# Nanobody variants against a RelE/ParE family toxin

The starting design was a nanobody modelled against a type II toxin-antitoxin system RelE/ParE family toxin from Streptomycetaceae. It sat on a largely helical surface, mainly through CDR2 and CDR3.

Target: MSGFDDAPDHEDGEDDPIVLSPQVEEFLDDPSTPAEVFSAVVAFLVDLRENPFPHLSMPVPGRPGMHSAPLRRDVGLVEYAVDEEADPPRVYVSRILRAD

Starting design: QVQLQESGGGLVQAGGSLRLSCTTSGRTSSTLLDSWFRQAPGEEREFVGAIVPALGLTYYADSVKGRFTISRDNAKNTFYLQMNSLKTEDTAVYYCAAADYIDGFEEEDFDYWGQGTQVTVSS

Folding the sequences together gives this model.
Amino acid sequence: MSGFDDAPDHEDGEDDPIVLSPQVEEFLDDPSTPAEVFSAVVAFLVDLRENPFPHLSMPVPGRPGMHSAPLRRDVGLVEYAVDEEADPPRVYVSRILRAD
Amino acid sequence: QVQLQESGGGLVQAGGSLRLSCTTSGRTSSTLLDSWFRQAPGEEREFVGAIVPALGLTYYADSVKGRFTISRDNAKNTFYLQMNSLKTEDTAVYYCAAADYIDGFEEEDFDYWGQGTQVTVSS
Repeated sequence: MSGFDDAPDHEDGEDDPIVLSPQVEEFLDDPSTPAEVFSAVVAFLVDLRENPFPHLSMPVPGRPGMHSAPLRRDVGLVEYAVDEEADPPRVYVSRILRAD
Repeated sequence: QVQLQESGGGLVQAGGSLRLSCTTSGRTSSTLLDSWFRQAPGEEREFVGAIVPALGLTYYADSVKGRFTISRDNAKNTFYLQMNSLKTEDTAVYYCAAADYIDGFEEEDFDYWGQGTQVTVSS
């Protein structure tokens, strides 16, 4: 019946600093994604909500405002951009790059 | 001290439905990963599925995809396992689990555990 049976208090117009690209959303919905990769990505996203500048993040050469950070267990990299002018800062997660 | 308590287990006929609840007490903030596991007699505890409350994302074991749904009610500090199209092989003790760190979906990745609730699916 309700297509959004997860808790009702999170997809409202409240402070959601994380915006996922369609490619990242498709990645997270893909049933073939291994648990190890899925868990690493969601762990990164949760950390990003608390601190959009993780210690291991690096600027992407040639792409101003774009950063990359490693996923745990060396399963890949996440590329994202931070809009620091938003309040709170908004983070656009653009790509997951798998290490395989 | 964080405590988890399952409820809603029981006997159900194959093809039927059942909803389990897991209520968290002893803290006011959500855990980062909430999960259901199950254990049939003589077998190891197996992962059923998880929800990441901060993101509203869910993940399921292949054996239950399309039949089981996890959801959370943050106001009640409770998360649920809706089980549909139950099969006799779903018979097990179901445990809720939660973690303050997202590392993986193995038994050892979870910090808090309920005591379990029996689900029995009869043919």

All structures were computed and all outcomes came from comparing predicted interfaces; nothing was measured. Numbering is sequential along each chain and follows no antibody scheme.

Binder L32, V52, L55 and I102 covered a hydrophobic patch around target V42 and V46, while binder Y59 and F105 lay against target A35 and F38. At the edges, CDR3 reached target R72, and framework K65 hydrogen-bonded to the backbone of target P31.

## CDR2 and the helical face

The first variant was I51→L/L55→V/T58→Q/Y59→N. Binder I51 had no steady contact, T58 grazed target F38, and L55 rested on target V42, L45 and V46. Besides packing, binder Y59 hydrogen-bonded to the backbone of target T33 and A35. Predicted affinity decreased. No reliable pose emerged, plausibly because the shorter side chains at 55 and 59 fell short of their partners.

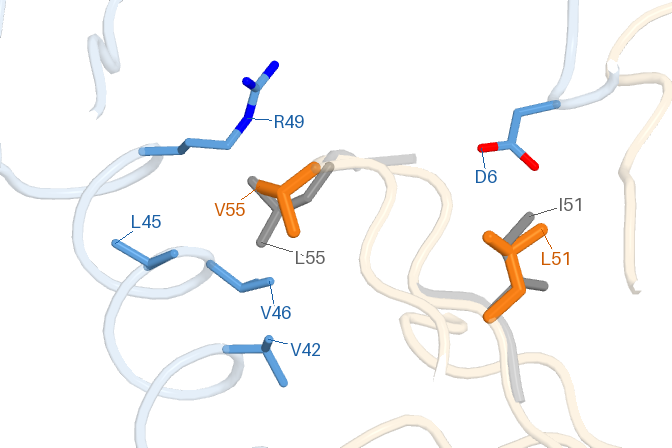
L55→V and I51→L overlaid on the earlier pose near target V42, L45 and V46, with old side chains gray, new ones orange and target residues blue. Here and below, any dashes link polar atoms that lie close in one sampled model; a bond that most other predictions lack is treated as absent in the text.

L55→G/L57→R replaced two binder leucines, one on the hydrophobic patch and one against target L28. The modelled interaction got weaker. Placement was uncertain; removing one nonpolar side chain and making another charged probably cost packing.

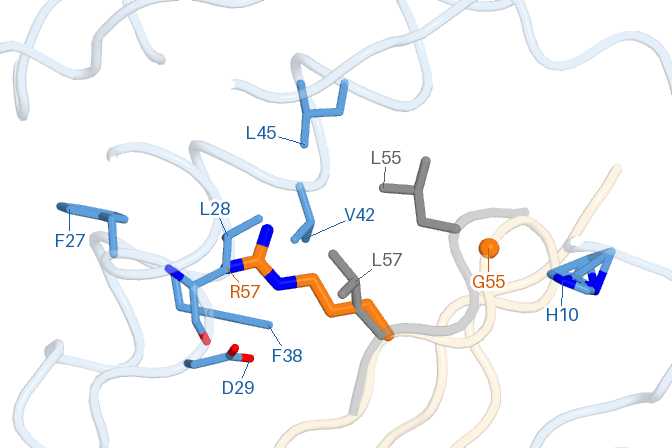
L57→R and L55→G overlaid on the earlier pose near target L28, F38, V42 and L45.

In A54→W/Y59→W/Y101→D/I102→V, binder A54 and Y101 had only brushed target R49 and R72, respectively. Y59 had supplied its hydrogen bonds, and I102 had covered target V42, A43 and V46 while its backbone bonded to R72. This variant was inferior by the score. It had no dependable pose, and either the bulkier ring at 59 or the shorter branch at 102 could have spoiled the fit.

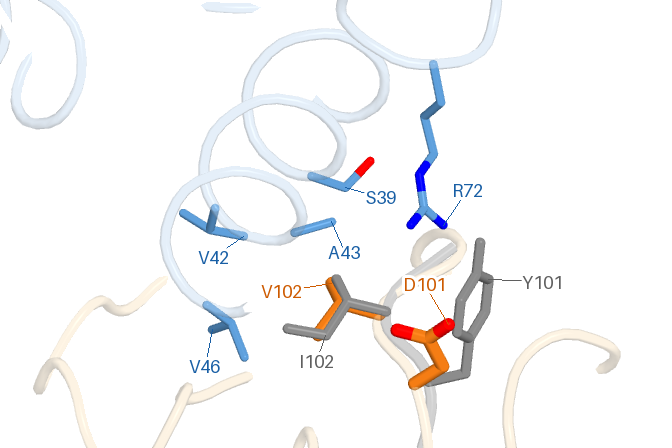
I102→V and Y101→D overlaid on the earlier pose near target V42, A43, V46 and R72.

## CDR3 and target R72

Y101→R/D103→L changed the binder tyrosine that skimmed target R72 and the aspartate that formed a salt bridge with it. Predicted affinity increased, making this the best design so far. R101 made no steady contact, while L103 hydrogen-bonded to target R72 through its backbone. The salt bridge was apparently dispensable, though neither mutation was tested alone.

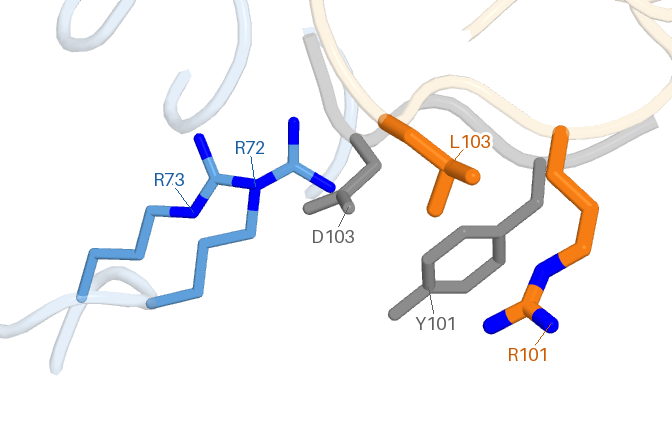
D103→L and Y101→R beside target R72 and R73.

Next came V52→L/L103→G, at binder residues that packed against target V42 and bonded to target R72, respectively. The pair was predicted to be very harmful. The complex could not be placed confidently. Since a backbone bond needs no side chain, crowding by the larger leucine at 52 seemed the likelier cause.

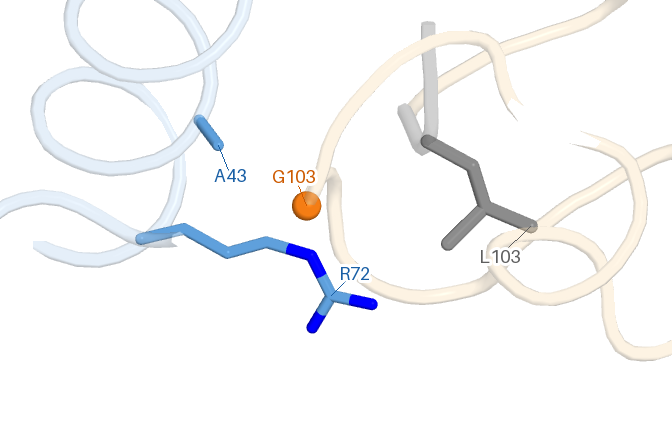
L103→G beside target A43 and R72.

F105→L exchanged the binder ring lying on target A35, F38 and S39 for a smaller aliphatic group. The variant was predicted to bind more tightly and was carried forward. L105 retained only the contact with target A35, so the contacts did not explain the gain.

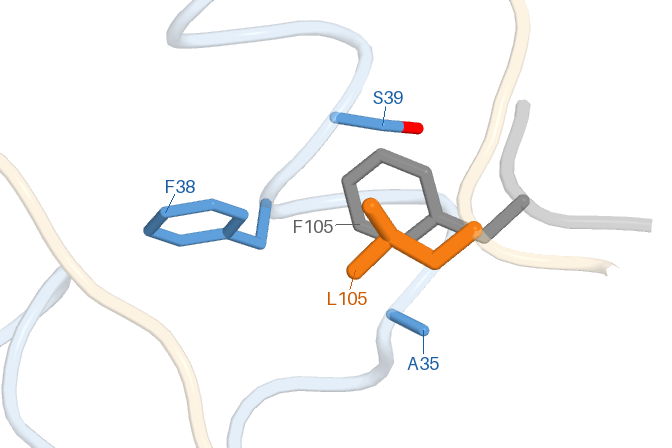
F105→L beside target A35, F38 and S39.

S29→F/I102→G paired a binder serine lacking steady contacts with the isoleucine then spanning target S39, V42, A43 and V46. The modelled interaction became far weaker. No trustworthy pose remained, probably because glycine removed central packing and loosened the loop.

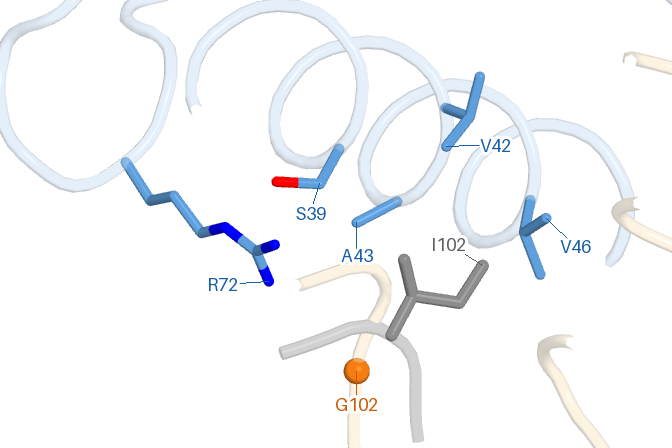
I102→G overlaid on the earlier pose near target S39, V42, A43, V46 and R72.

## CDR1 and the interface rim

T28→I altered a CDR1 residue with no lasting target contact. It was predicted to be harmless, scoring about level with the best design so far, and was not kept. Isoleucine found no steady partner either, suggesting that this position lay outside the interface.

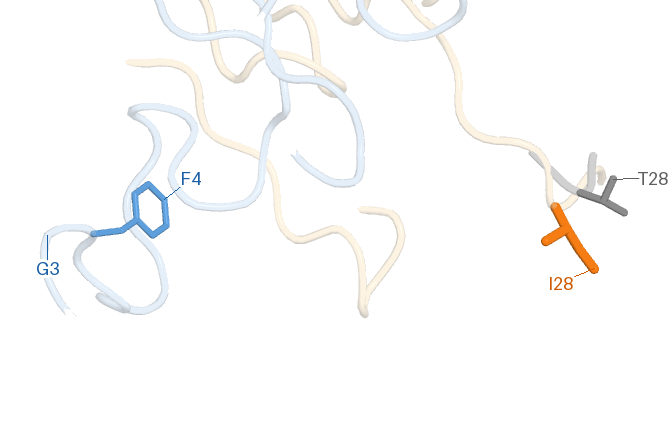
T28→I with target G3 and F4.

L57→A shortened a binder side chain that now lightly touched target L20, L28, F38, V42 and L45. This mutation was predicted to be helpful and was retained. A57 packed against target F38; perhaps the small methyl group let CDR2 settle more comfortably.

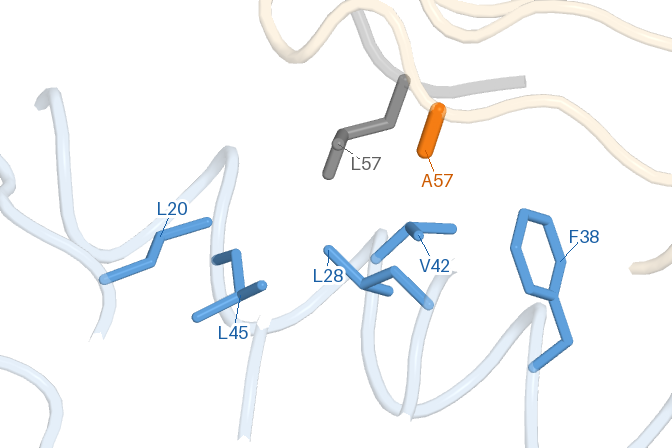
L57→A among target L20, L28, F38, V42 and L45.

S29→D/L32→E/L103→R/L105→F involved both CDR1 and CDR3. Binder S29 had no steady partner, L32 touched target V46, L103 bonded to target R72, and L105 touched target A35. The modelled interaction got stronger, and all four mutations were carried forward.

F105 regained target F38 and S39, and R103 preserved the backbone bond. E32 still met target V46 but sat near the like charges of target D47 and E50. Elsewhere, binder A57 lost its packing on F38, and binder I102 its packing on V46. The restored ring may have offset these costs, but leucine had been preferred there earlier, so no single mutation could be credited.

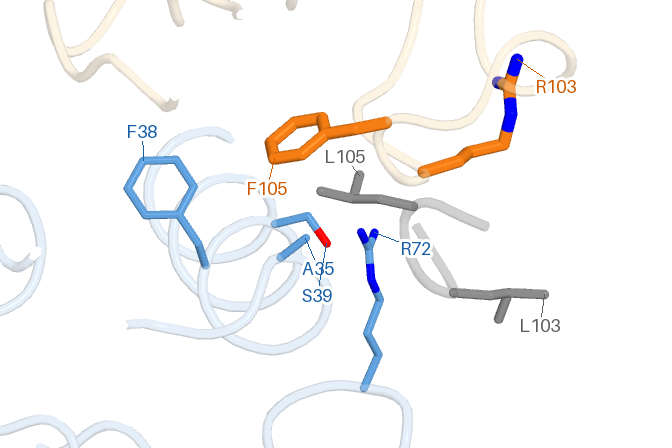
L105→F and L103→R beside target A35, F38, S39 and R72.

## The central patch and its aromatic neighbours

I102→L moved the branch point of the binder side chain resting on target V42 and A43. Predicted affinity decreased sharply. Yet L102 kept both contacts and the backbone bond to target R72, and added target S39. The contacts did not account for the loss; isoleucine's branching next to the backbone may have helped shape the loop.

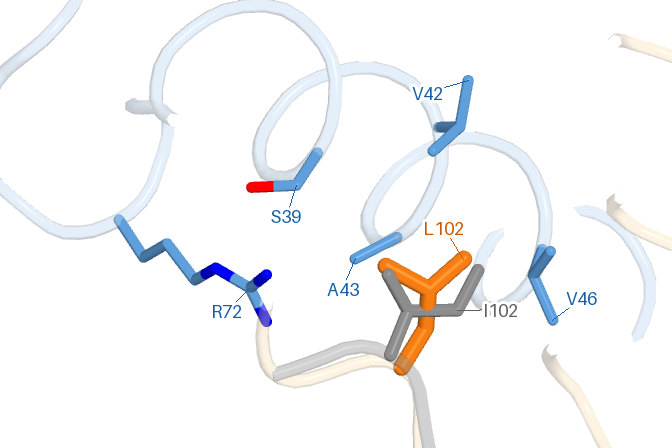
I102→L beside target S39, V42, A43, V46 and R72.

Before A54→V/I102→S/R103→D/E106→D, binder A54 lay against target R49, I102 sat on the central patch, R103 bonded to target R72, and E106 had no steady contact. The variant was far inferior by the score. Its pose was unresolved, with polar serine on a nonpolar patch the leading suspect.

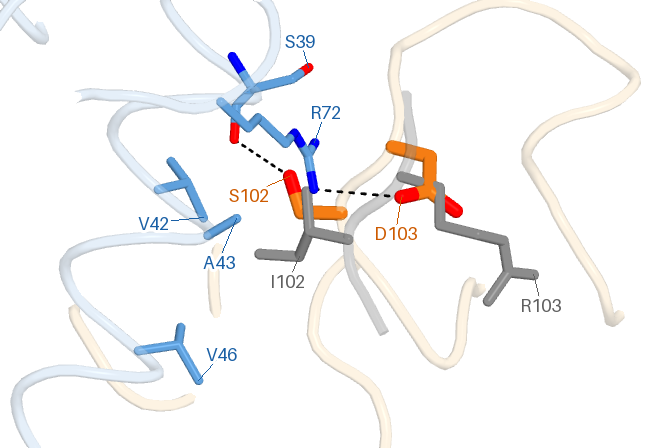
I102→S and R103→D beside target V42, A43, V46 and R72.

F105→Y added a hydroxyl to the binder ring contacting target A35, F38 and S39. The result was predicted to bind much more weakly. No convincing pose was found, and the hydroxyl may have lacked room or a hydrogen-bond partner.

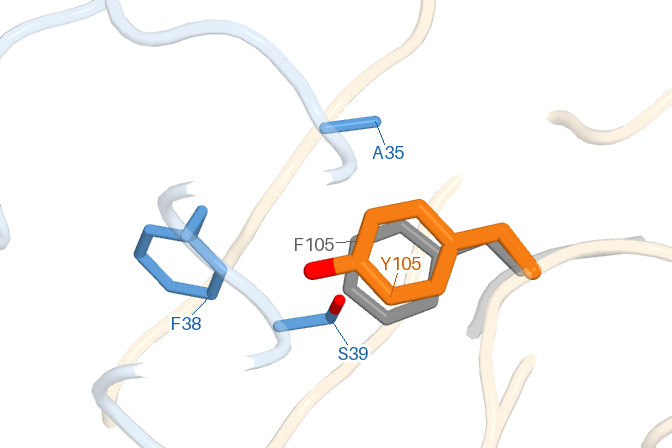
F105→Y overlaid on the earlier pose near target A35, F38 and S39.

A54→V/R103→G revisited the binder residues contacting target R49 and R72, respectively. Predicted affinity was essentially unchanged, and the best design so far stood. V54 still packed against R49, and G103 maintained the backbone bond. The side chain at 103 therefore seemed unnecessary, which strengthened the earlier suspicion of V52→L.

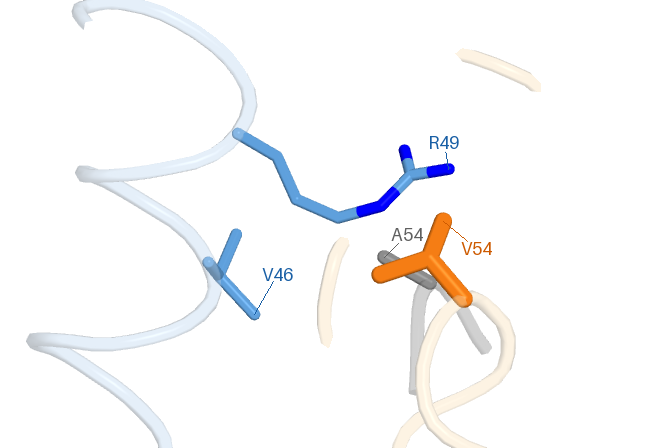
A54→V beside target V46 and R49.

With L55→T, a smaller, polar residue replaced the binder leucine covering target V42, L45 and V46. The mutation was predicted to be strongly harmful. The binder had no well-defined placement, probably because threonine offered neither the reach nor the nonpolar surface for this patch.

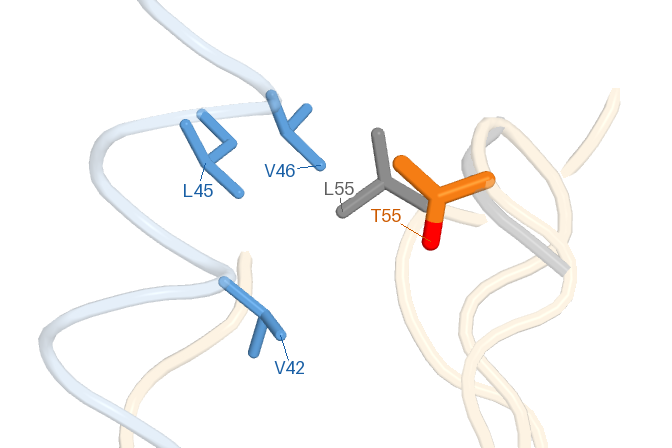
L55→T overlaid on the earlier pose near target V42, L45 and V46.

Y59→A/F105→L replaced both binder rings on target A35 and F38, including the tyrosine bonded to the target backbone. The modelled interaction got much weaker. The new contacts could not be read reliably. Because leucine at 105 had been helpful in an earlier background, loss of Y59 was the more plausible cause.

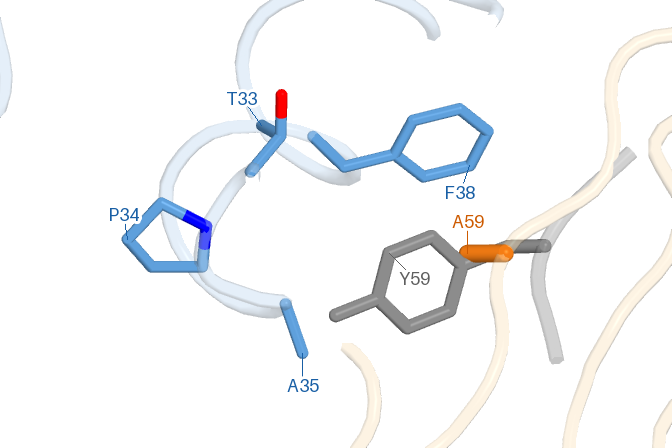
Y59→A beside target T33, P34, A35 and F38.

L55→A/I102→A/R103→D/F105→L changed two binder residues on target V42, one bonded to target R72, and the ring on target A35, F38 and S39. Predicted affinity fell steeply. No credible pose resulted, most likely because two alanines left the hydrophobic patch poorly covered.

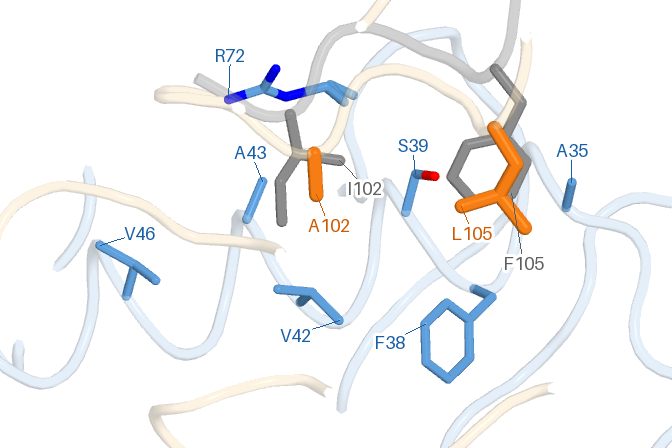
I102→A and F105→L beside target A35, F38, S39, V42 and A43.

## The whole interface

The best design overall carried S29→D/L32→E/L57→A/Y101→R/D103→R relative to the start, and was predicted to bind far more tightly.

Final design: QVQLQESGGGLVQAGGSLRLSCTTSGRTDSTELDSWFRQAPGEEREFVGAIVPALGATYYADSVKGRFTISRDNAKNTFYLQMNSLKTEDTAVYYCAAADRIRGFEEEDFDYWGQGTQVTVSS

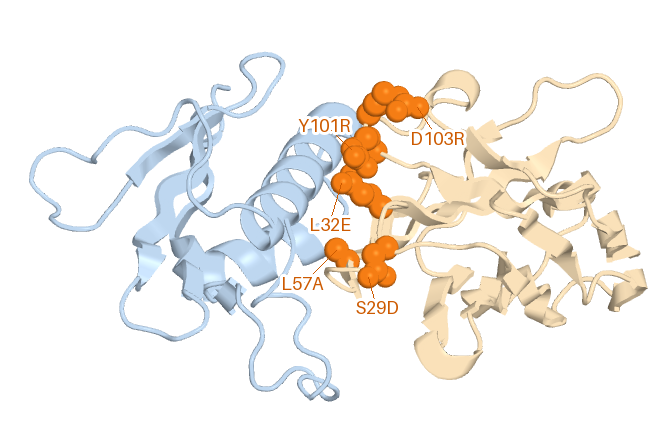
The final complex, with the target pale blue, the binder pale orange and side chains that differ from the start as orange spheres.

The predictions favor closely fitted hydrophobic side chains over target V42, A43, L45 and V46: leucine at binder position 55, isoleucine at 102 and probably valine at 52. Beside target A35 and F38, they favor tyrosine at binder 59, which both packs and hydrogen-bonds to the target backbone, and a nonpolar residue at 105, phenylalanine or leucine depending on the background. Alanine is preferred to leucine at 57. Binder K65 also contacts target P31, but was never varied.

Target R72 is held by the binder backbone at 102 and 103, so an acidic partner appears unnecessary, and position 103 accepts very different side chains. The changes to avoid, by these predictions, are small or polar residues at 55 and 102, even leucine at 102, a hydroxyl on the ring at 105 and, on evidence from combined mutations only, enlarging V52 or replacing Y59.